The surface this nanobody covers lies mostly near the C-terminal end of its target, a nucleotidyltransferase family protein from Carboxydothermus (the sequence may be a single domain). It combines a helix bearing hydrophobic side chains, an isoleucine-rich strand and loops with acidic residues. Every structure here, and every gain, loss or tie, is a computational estimate rather than a measurement.

Target sequence: MEDKNFILNKLLENKNLLKTYNVSKIGLFGSFVRNEASQTSDIDLLIDFDEPVTIFQFVELKNALEELFKRKVDLGTFDAIKPVIMENILREAIIIEGL

Starting nanobody: QVQLVESGGGLVQAGDSLRLSCAASGRTDNIVLEGWFRQALGKEREFVAVIWWSINRIYYTDSVKGRFTISRDNAKNTVYLQMNSLKPEDTAVYYCARLYRDSGYYNVGDDENYYWGQGTQVTVSS

The predicted pose of the binder on its target:
């Protein structure tokens, strides 16, 4: 049963992993939040960092999240949200803070 | 108890400017997101400009970018929308809204958790 609550609980249970990669905030949006996810759906995540990270650290985080969920993760940053996606985010995103 | 009161709407001509104000009373702490939304006749409500405090970002919808500016006067607990170069397409009821954080996570898309103003009509004639 991989719904939005499963994703959220996994993230909350793994705060140490997120802190290792300097993640300060994480947002869930897309098909999992809308309860429209299939067995092949990607997990759509947005992140913010406390300190700058290298591209290698970003890729490592993406890989670690994919290992955690055993599913492809589409990982972006709040800085780079495209305007067309912003409407969707304001309608649906769930944000975890205090990491 | 949070109350939001918009003002500054009206009838103007294309190319004119208007400044909307949203005076808030009550709680001033733990604001996650605040800003302006609009709803044109027969359309869904859309965001116009928001200050997303928890991620320290300001966002504008594409159609207003470069023409509208959101700002806040903390002393007055008031948010403004400066609307320049108005177009007939900007005709709508404009609402201000606020979302507060009460837990370690929040759903930005749950309209029921927002506080909404009554709305102010902006009409732009050609």
């Amino acid at each position: 049963m991989e719904d939005k609550n499963f994703i959220l609980n996994k993230l909350l249970e793994n705060k140490n992993l997120l802190k290792t990669y300097n993640v300060s905030k994480i947002g869930l949006f897309g098909s999992f939040v809308r309860n429209e996810a299939s067995q092949t759906s990607d997990i759509d995540l947005l992140i913010d960092f406390d300190e700058p990270v290298t591209i290698f650290q970003f890729v490592e985080l993406k890989n670690a999240l994919e290992e955690l969920f055993k599913r492809k993760v589409d990982l972006g940053t709040f800085d780079a949200i495209k305007p067309v996606i912003m409407e969707n985010i304001l309608r649906e995103a769930i944000i975890i803070e205090g990491l | 108890q949070v109350q939001l009161v918009e003002s500054g709407g009206g009838l103007v001509q294309a190319g004119d400017s208007l400044r909307l104000s949203c005076a808030a009373s009550g709680r001033t702490d733990n604001i996650v997101l605040e800003g302006w939304f609009r709803q044109a006749l027969g359309k869904e409500r859309e965001f116009v400009a928001v200050i997303w405090w928890s991620i320290n970002r300001i966002y504008y919808t594409d159609s207003v970018k470069g023409r509208f500016t959101i700002s806040r006067d903390n002393a007055k607990n008031t948010v403004y929308l400066q609307m320049n170069s108005l177009k007939p397409e900007d005709t709508a009821v404009y609402y201000c809204a606020r979302l507060y954080r009460d837990s370690g996570y929040y759903n930005v898309g749950d309209d029921e958790n927002y506080y909404w103003g009554q709305g102010t009509q902006v009409t732009v004639s050609s």

Numbering runs sequentially along each chain and follows no antibody scheme. At the start, the binder's framework Phe47 and CDR2 Trp52 rest on the helix around target Met86. The rest of CDR2 reaches target Lys25, Phe78 and Asp79, while CDR3 runs along the strand, making backbone hydrogen bonds with target Ala93, Ile95 and Glu97. Each step mutates the baseline, meaning the best design so far.

Step 1 makes R57K and Y59F in CDR2, and predicted affinity is maintained. Lys57 still touches target Asp79 but lacks the arginine's salt bridge. Phe59 stays against target Ile81 and Met86 but, having no hydroxyl, loses the hydrogen bond to the Phe78 backbone. Both polar contacts therefore seem dispensable here. The baseline stays as it is.

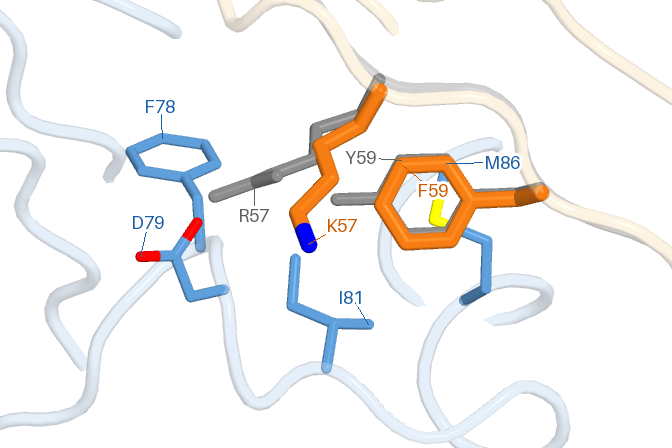
R57K and Y59F beside target Phe78, Asp79, Ile81 and Met86, with old side chains gray, new ones orange and target residues blue. Here and below, any dashes link polar atoms that lie close in one sampled model; a bond that most other predictions lack is treated as absent in the text.

Step 2, Y106G with G109S, is predicted to bind more weakly than the baseline. Binder Tyr106 lies against target Ile95 and Glu97 and hydrogen-bonds to both, while Gly109 only grazes Leu90 through Ala93. The variant cannot be placed reliably. Losing the ring is a plausible cause, but the serine may contribute.

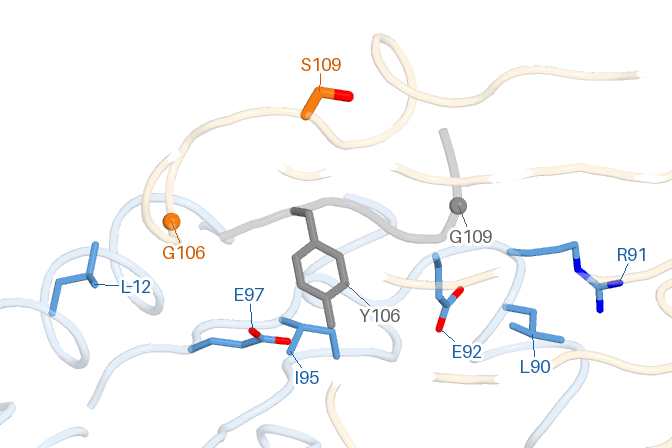
Y106G and G109S overlaid on the baseline pose, near target Leu90, Ile95 and Glu97.

In step 3, G109L alone leaves the nanobody a weaker binder in the prediction. The glycine makes hardly any contact, yet with leucine no dependable pose emerges. The loop may need either the small size or the backbone freedom of glycine.

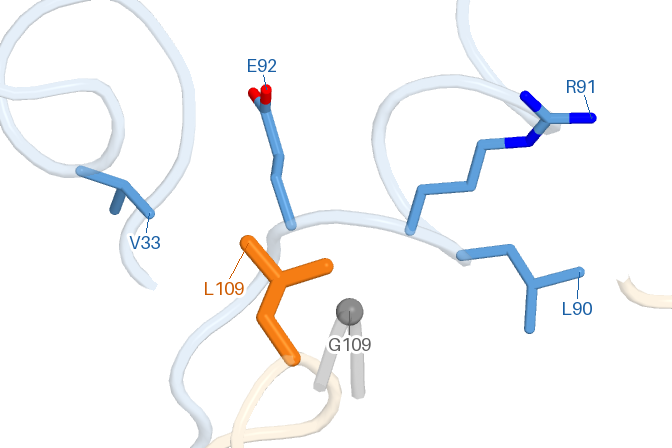
G109L with target Val33, Leu90, Arg91 and Glu92.

The step 4 mutant carries L33N, S54V, R57W and N107L, and modelled binding is greatly diminished. In the baseline, Ser54 hydrogen-bonds to target Lys25 and Glu97, Arg57 pairs with Asp79, Asn107 touches Ile94 and CDR1 Leu33 skims Leu90. Valine removes the serine's hydroxyl, but with no trustworthy structure, blame cannot be assigned to any one mutation.

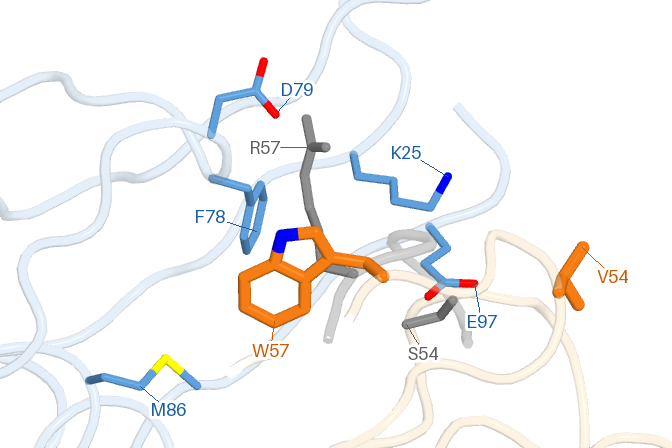
R57W and S54V overlaid on the baseline pose, near target Lys25, Asp79 and Glu97.

Once S54A, Y59L, Y105F and G109T are made in step 5, the predicted interaction is badly undermined. The new contacts are uncertain. Binder Tyr105 sits on target Ile94 and Ile96, which phenylalanine could in principle also do, so I would look first at the loss of the Ser54 hydroxyl, the Tyr59 ring or Gly109.

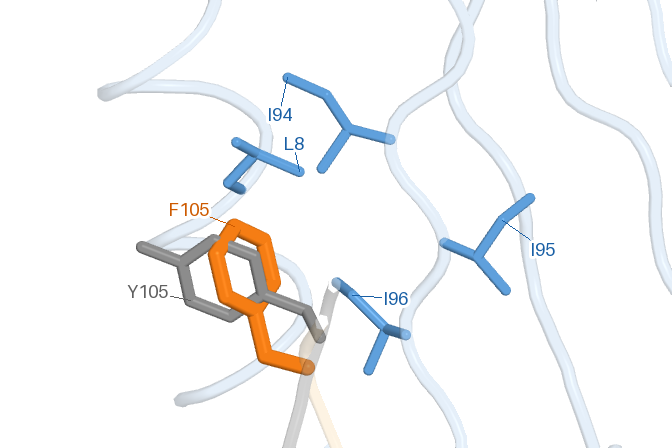
Y105F with target Leu8, Ile94, Ile95 and Ile96.

Step 6 combines L33P, Y59M, Y105V and V108R, and in silico affinity declines steeply from the baseline. Binder Val108 nestles against target Leu90 and Ala93, a nonpolar spot that probably suits a long, charged arginine poorly. Proline could also distort CDR1. There is no convincing pose to check either idea against.

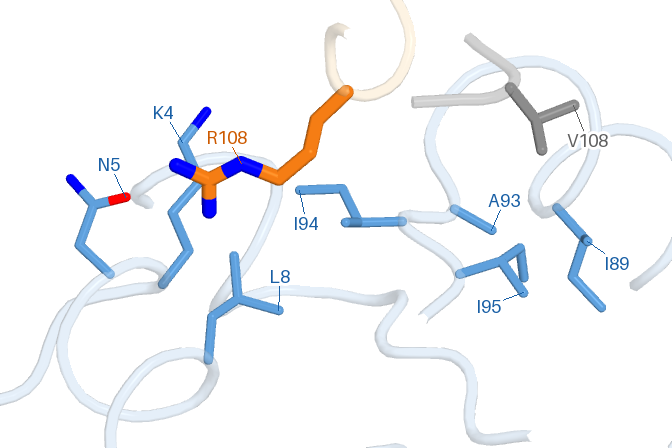
V108R overlaid on the baseline pose, near target Ile89, Ala93, Ile94 and Ile95.

Step 7 makes W52Y, Y105F, N107F and G109P, and predicted affinity worsens sharply. Binder Trp52 spans target Met86, Ile89 and Ile95, bridging helix and strand. Tyrosine would offer less hydrophobic area, and proline would constrain the backbone at 109, though both explanations are guesses because the binding mode is unresolved.

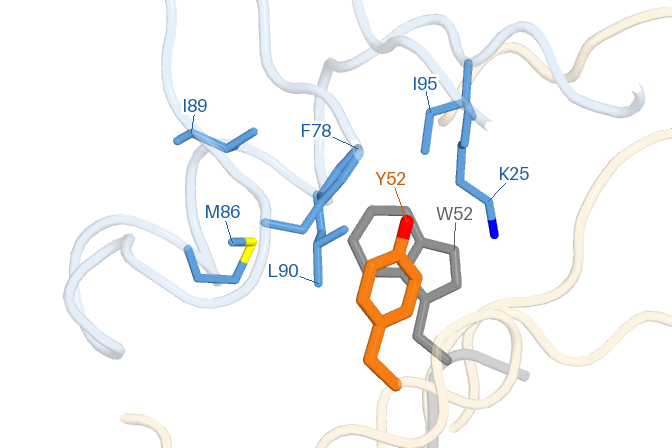
W52Y among target Phe78, Met86, Ile89 and Ile95.

Step 8, R101Y in CDR3, is computed to bind more strongly than the baseline, which is still the starting design. The salt bridge to target Glu97 gives way to a ring that lies against that residue and hydrogen-bonds to its backbone. Elsewhere, binder Tyr105 gains target Leu8 and Leu12, while binder Asp62 leaves Pro83 and Gly104 loses its backbone bond to Glu97. The added packing may outweigh these losses. R101Y is carried forward.

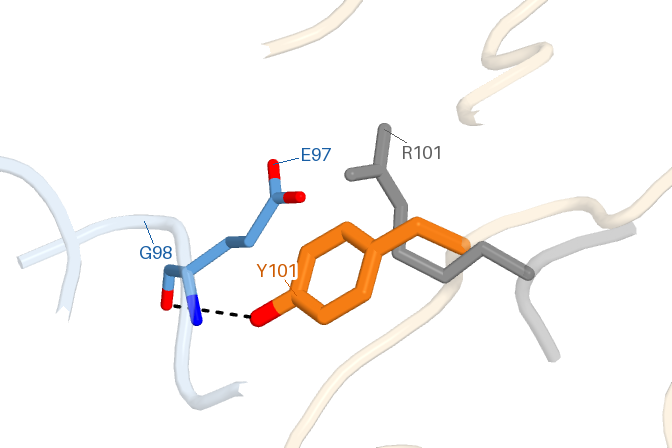
R101Y beside target Glu97 and Gly98.

In step 9, S54E leaves the nanobody a far weaker predicted binder. Ser54 hydrogen-bonds to target Glu97 and, through the backbone, to Lys25. The variant has no reliable pose, but a larger, negative side chain next to Glu97 would probably bring crowding and repulsion.

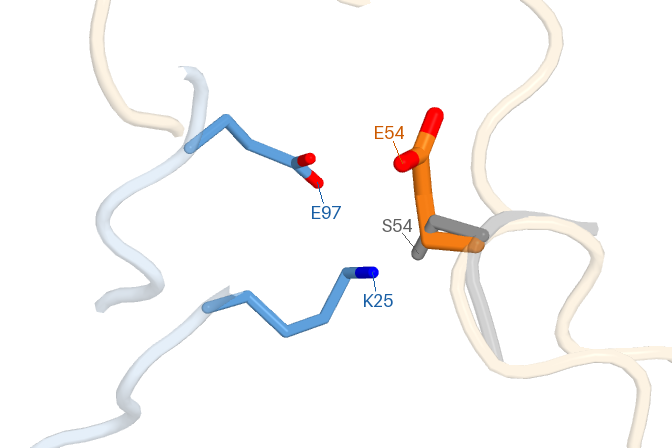
S54E with target Lys25 and Glu97.

The step 10 mutant carries G104P and Y105I, and modelled binding is greatly enhanced. Pro104 restores the backbone hydrogen bond to target Glu97, and Ile105 keeps Leu12 and Ile96 while giving up Leu8 and Ile94. Other contacts shift too: binder Phe47 gains a backbone hydrogen bond to target Glu87, for instance, and Tyr101 loses its bond to the Glu97 backbone. Proline and a beta-branched residue may hold the loop in shape for strand pairing, though their effects cannot be separated. Both join the baseline.

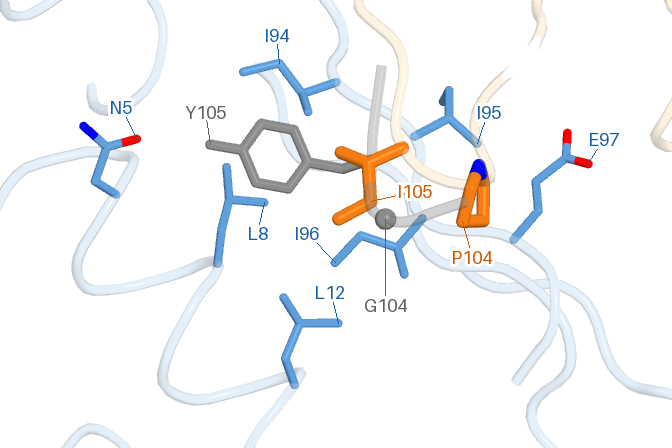
G104P and Y105I near target Leu8, Leu12, Ile96 and Glu97.

Once V108Y is made in step 11, the computed interaction is severely undermined. Val108 fits among target Leu90, Ala93 and Ile95, with its backbone bonded to Ala93. The mutant finds no convincing position, which suggests that a ring is too bulky for this niche.

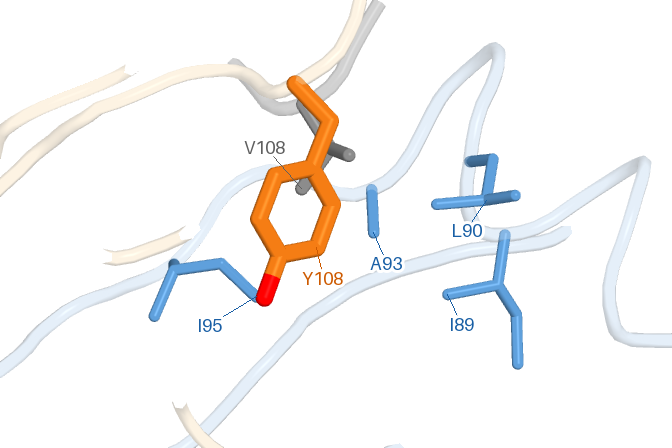
V108Y among target Ile89, Leu90, Ala93 and Ile95.

Step 12 combines I55V, Y101R, P104N and Y114W, and in silico affinity improves over the baseline. Val55 keeps target Lys25 and Phe78, Arg101 recovers its salt bridge to Glu97, and Asn104 retains the backbone bond to Glu97 while also resting against it. Trp114 settles onto target Leu90, which the tyrosine scarcely reaches. No single mutation can take the credit, but proline is evidently not required at 104. All four are kept.

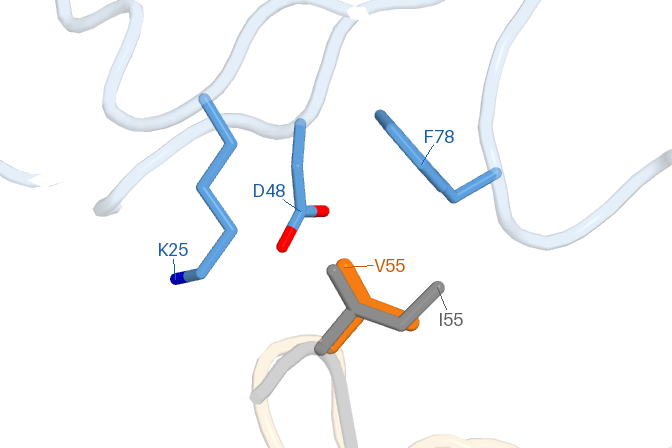
I55V with target Lys25, Asp48 and Phe78.

Step 13 makes Y106W and N107F, and predicted affinity worsens greatly. Trp106 reproduces the tyrosine's contacts, Phe107 lies on target Glu92 and Ala93 instead of Ile94, and binder Ser54 loses its hydrogen bond to Glu97. That lost bond may matter, but the contacts do not fully explain so large a drop.

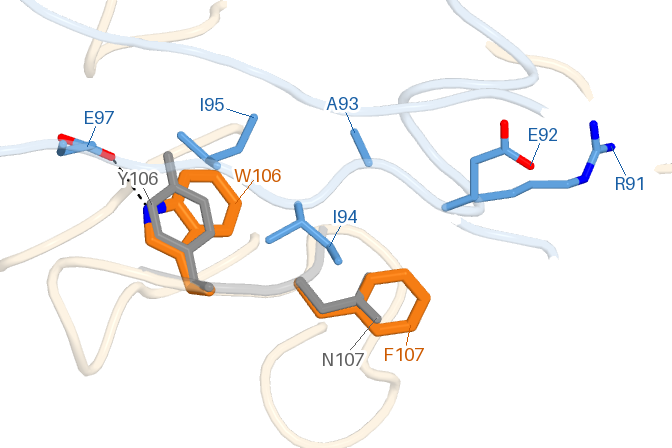
Y106W and N107F along target Glu92, Ala93, Ile94, Ile95 and Glu97.

Step 14, G109Y, is predicted to be much weaker than the baseline. The tyrosine adds contact with target Arg91 and Glu92, and binder Val108 gains Ile89, but Asn107 comes off target Ile94. As with leucine, a side chain at 109 may disturb how the loop follows the strand, whatever new contacts it makes.

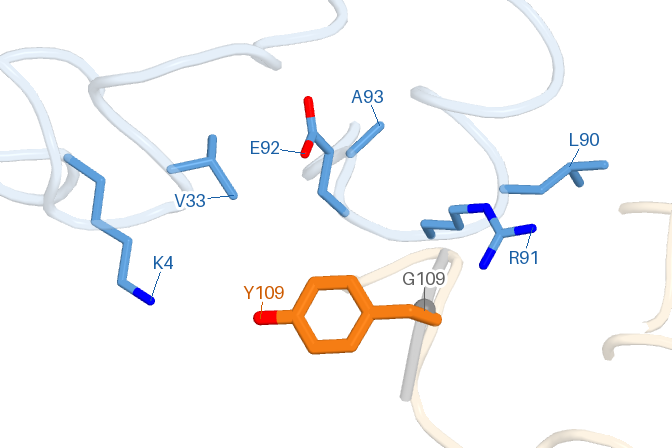
G109Y near target Leu90, Arg91, Glu92 and Ala93.

In step 15, R57I leaves the nanobody about as good a binder in the model. Isoleucine trades the salt bridge with target Asp79 for packing against both Phe78 and Asp79. Together with step 1, this suggests that the bridge is replaceable. The baseline keeps Arg57.

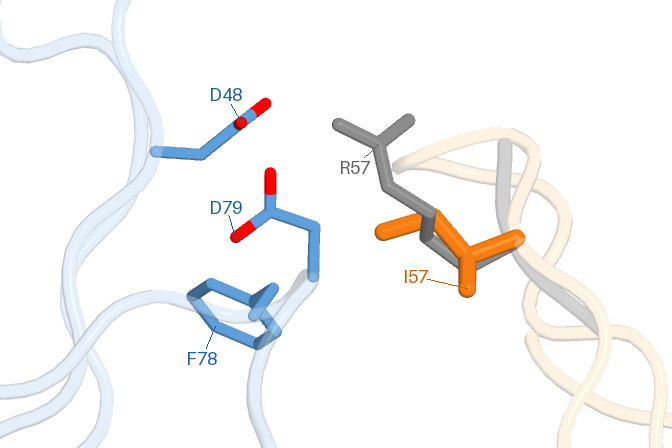
R57I with target Asp48, Phe78 and Asp79.

The step 16 mutant carries V55T and I105E, and computed binding is sharply diminished. Val55 normally touches target Lys25 and Phe78, and Ile105 touches Leu12 and Ile96, but neither replacement holds a consistent contact. The binder shifts, separating its Trp52 from target Ile95 and its Ser54 from Glu97. Putting polar groups at two packing positions is the likely cause.

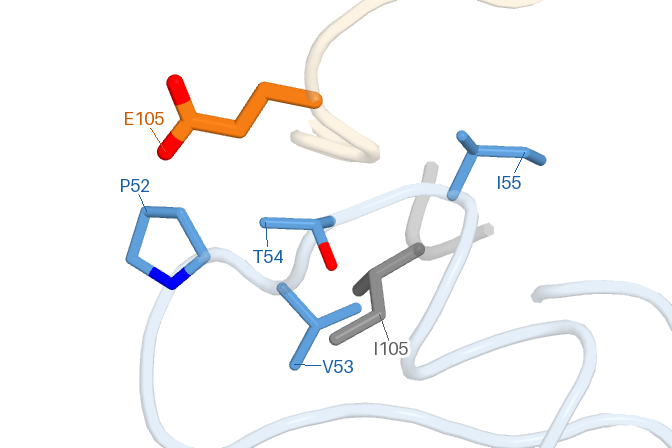
I105E with the baseline overlaid on the variant's pose, near target Pro52, Val53, Thr54 and Ile55.

Once L33Y, R101Y, N104G and Y106F are made in step 17, the predicted interaction is heavily undermined. Binder Arg101, Asn104 and Tyr106 all engage target Glu97, while Leu33 only brushes the helix. The variant cannot be positioned with confidence. Since Tyr101 and Gly104 coexist in the step 8 design, suspicion leans toward the missing Tyr106 hydroxyl or the added bulk at 33.

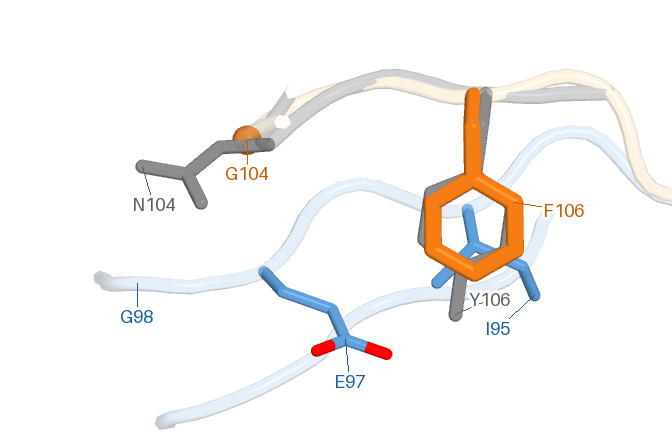
Y106F and N104G beside target Ile95, Glu97 and Gly98.

The best design overall is the one from step 12. It differs from the start by I55V, G104N, Y105I and Y114W, has a confidently modelled interface and is predicted to bind far better.

Final nanobody: QVQLVESGGGLVQAGDSLRLSCAASGRTDNIVLEGWFRQALGKEREFVAVIWWSVNRIYYTDSVKGRFTISRDNAKNTVYLQMNSLKPEDTAVYYCARLYRDSNIYNVGDDENWYWGQGTQVTVSS

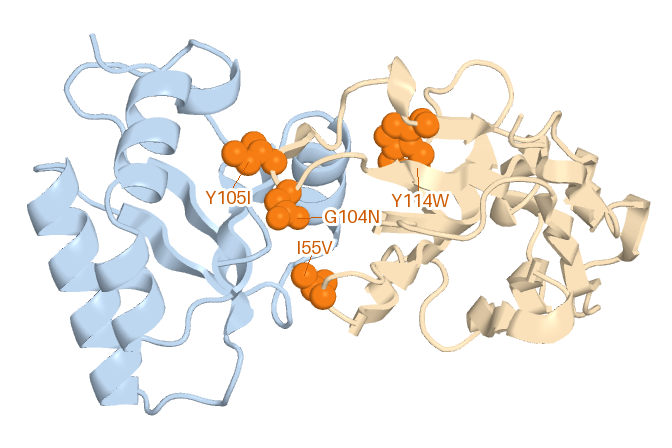
The final complex, with the target pale blue, the binder pale orange and side chains that differ from the start as orange spheres.

For this target, the predictions favor a CDR3 whose backbone pairs with the strand through binder positions 104, 106 and 108. Around that pairing they favor hydrophobic side chains that fit: Ile105 on target Leu12 and Ile96, a compact Val108 by Leu90 and Ala93, and valine or isoleucine at 55 against Phe78. Aromatic residues at binder positions 47, 52, 59 and 114 cover the helix, while Ser54, Tyr106 and arginine or tyrosine at 101 supply polar partners for target Glu97. Position 57 is comparatively forgiving.

The predictions argue against an acid at 54, a large side chain at 108 and replacing Gly109. On the less direct evidence of combined mutations, they also disfavor making 55 and 105 polar or altering Tyr106 and Asn107.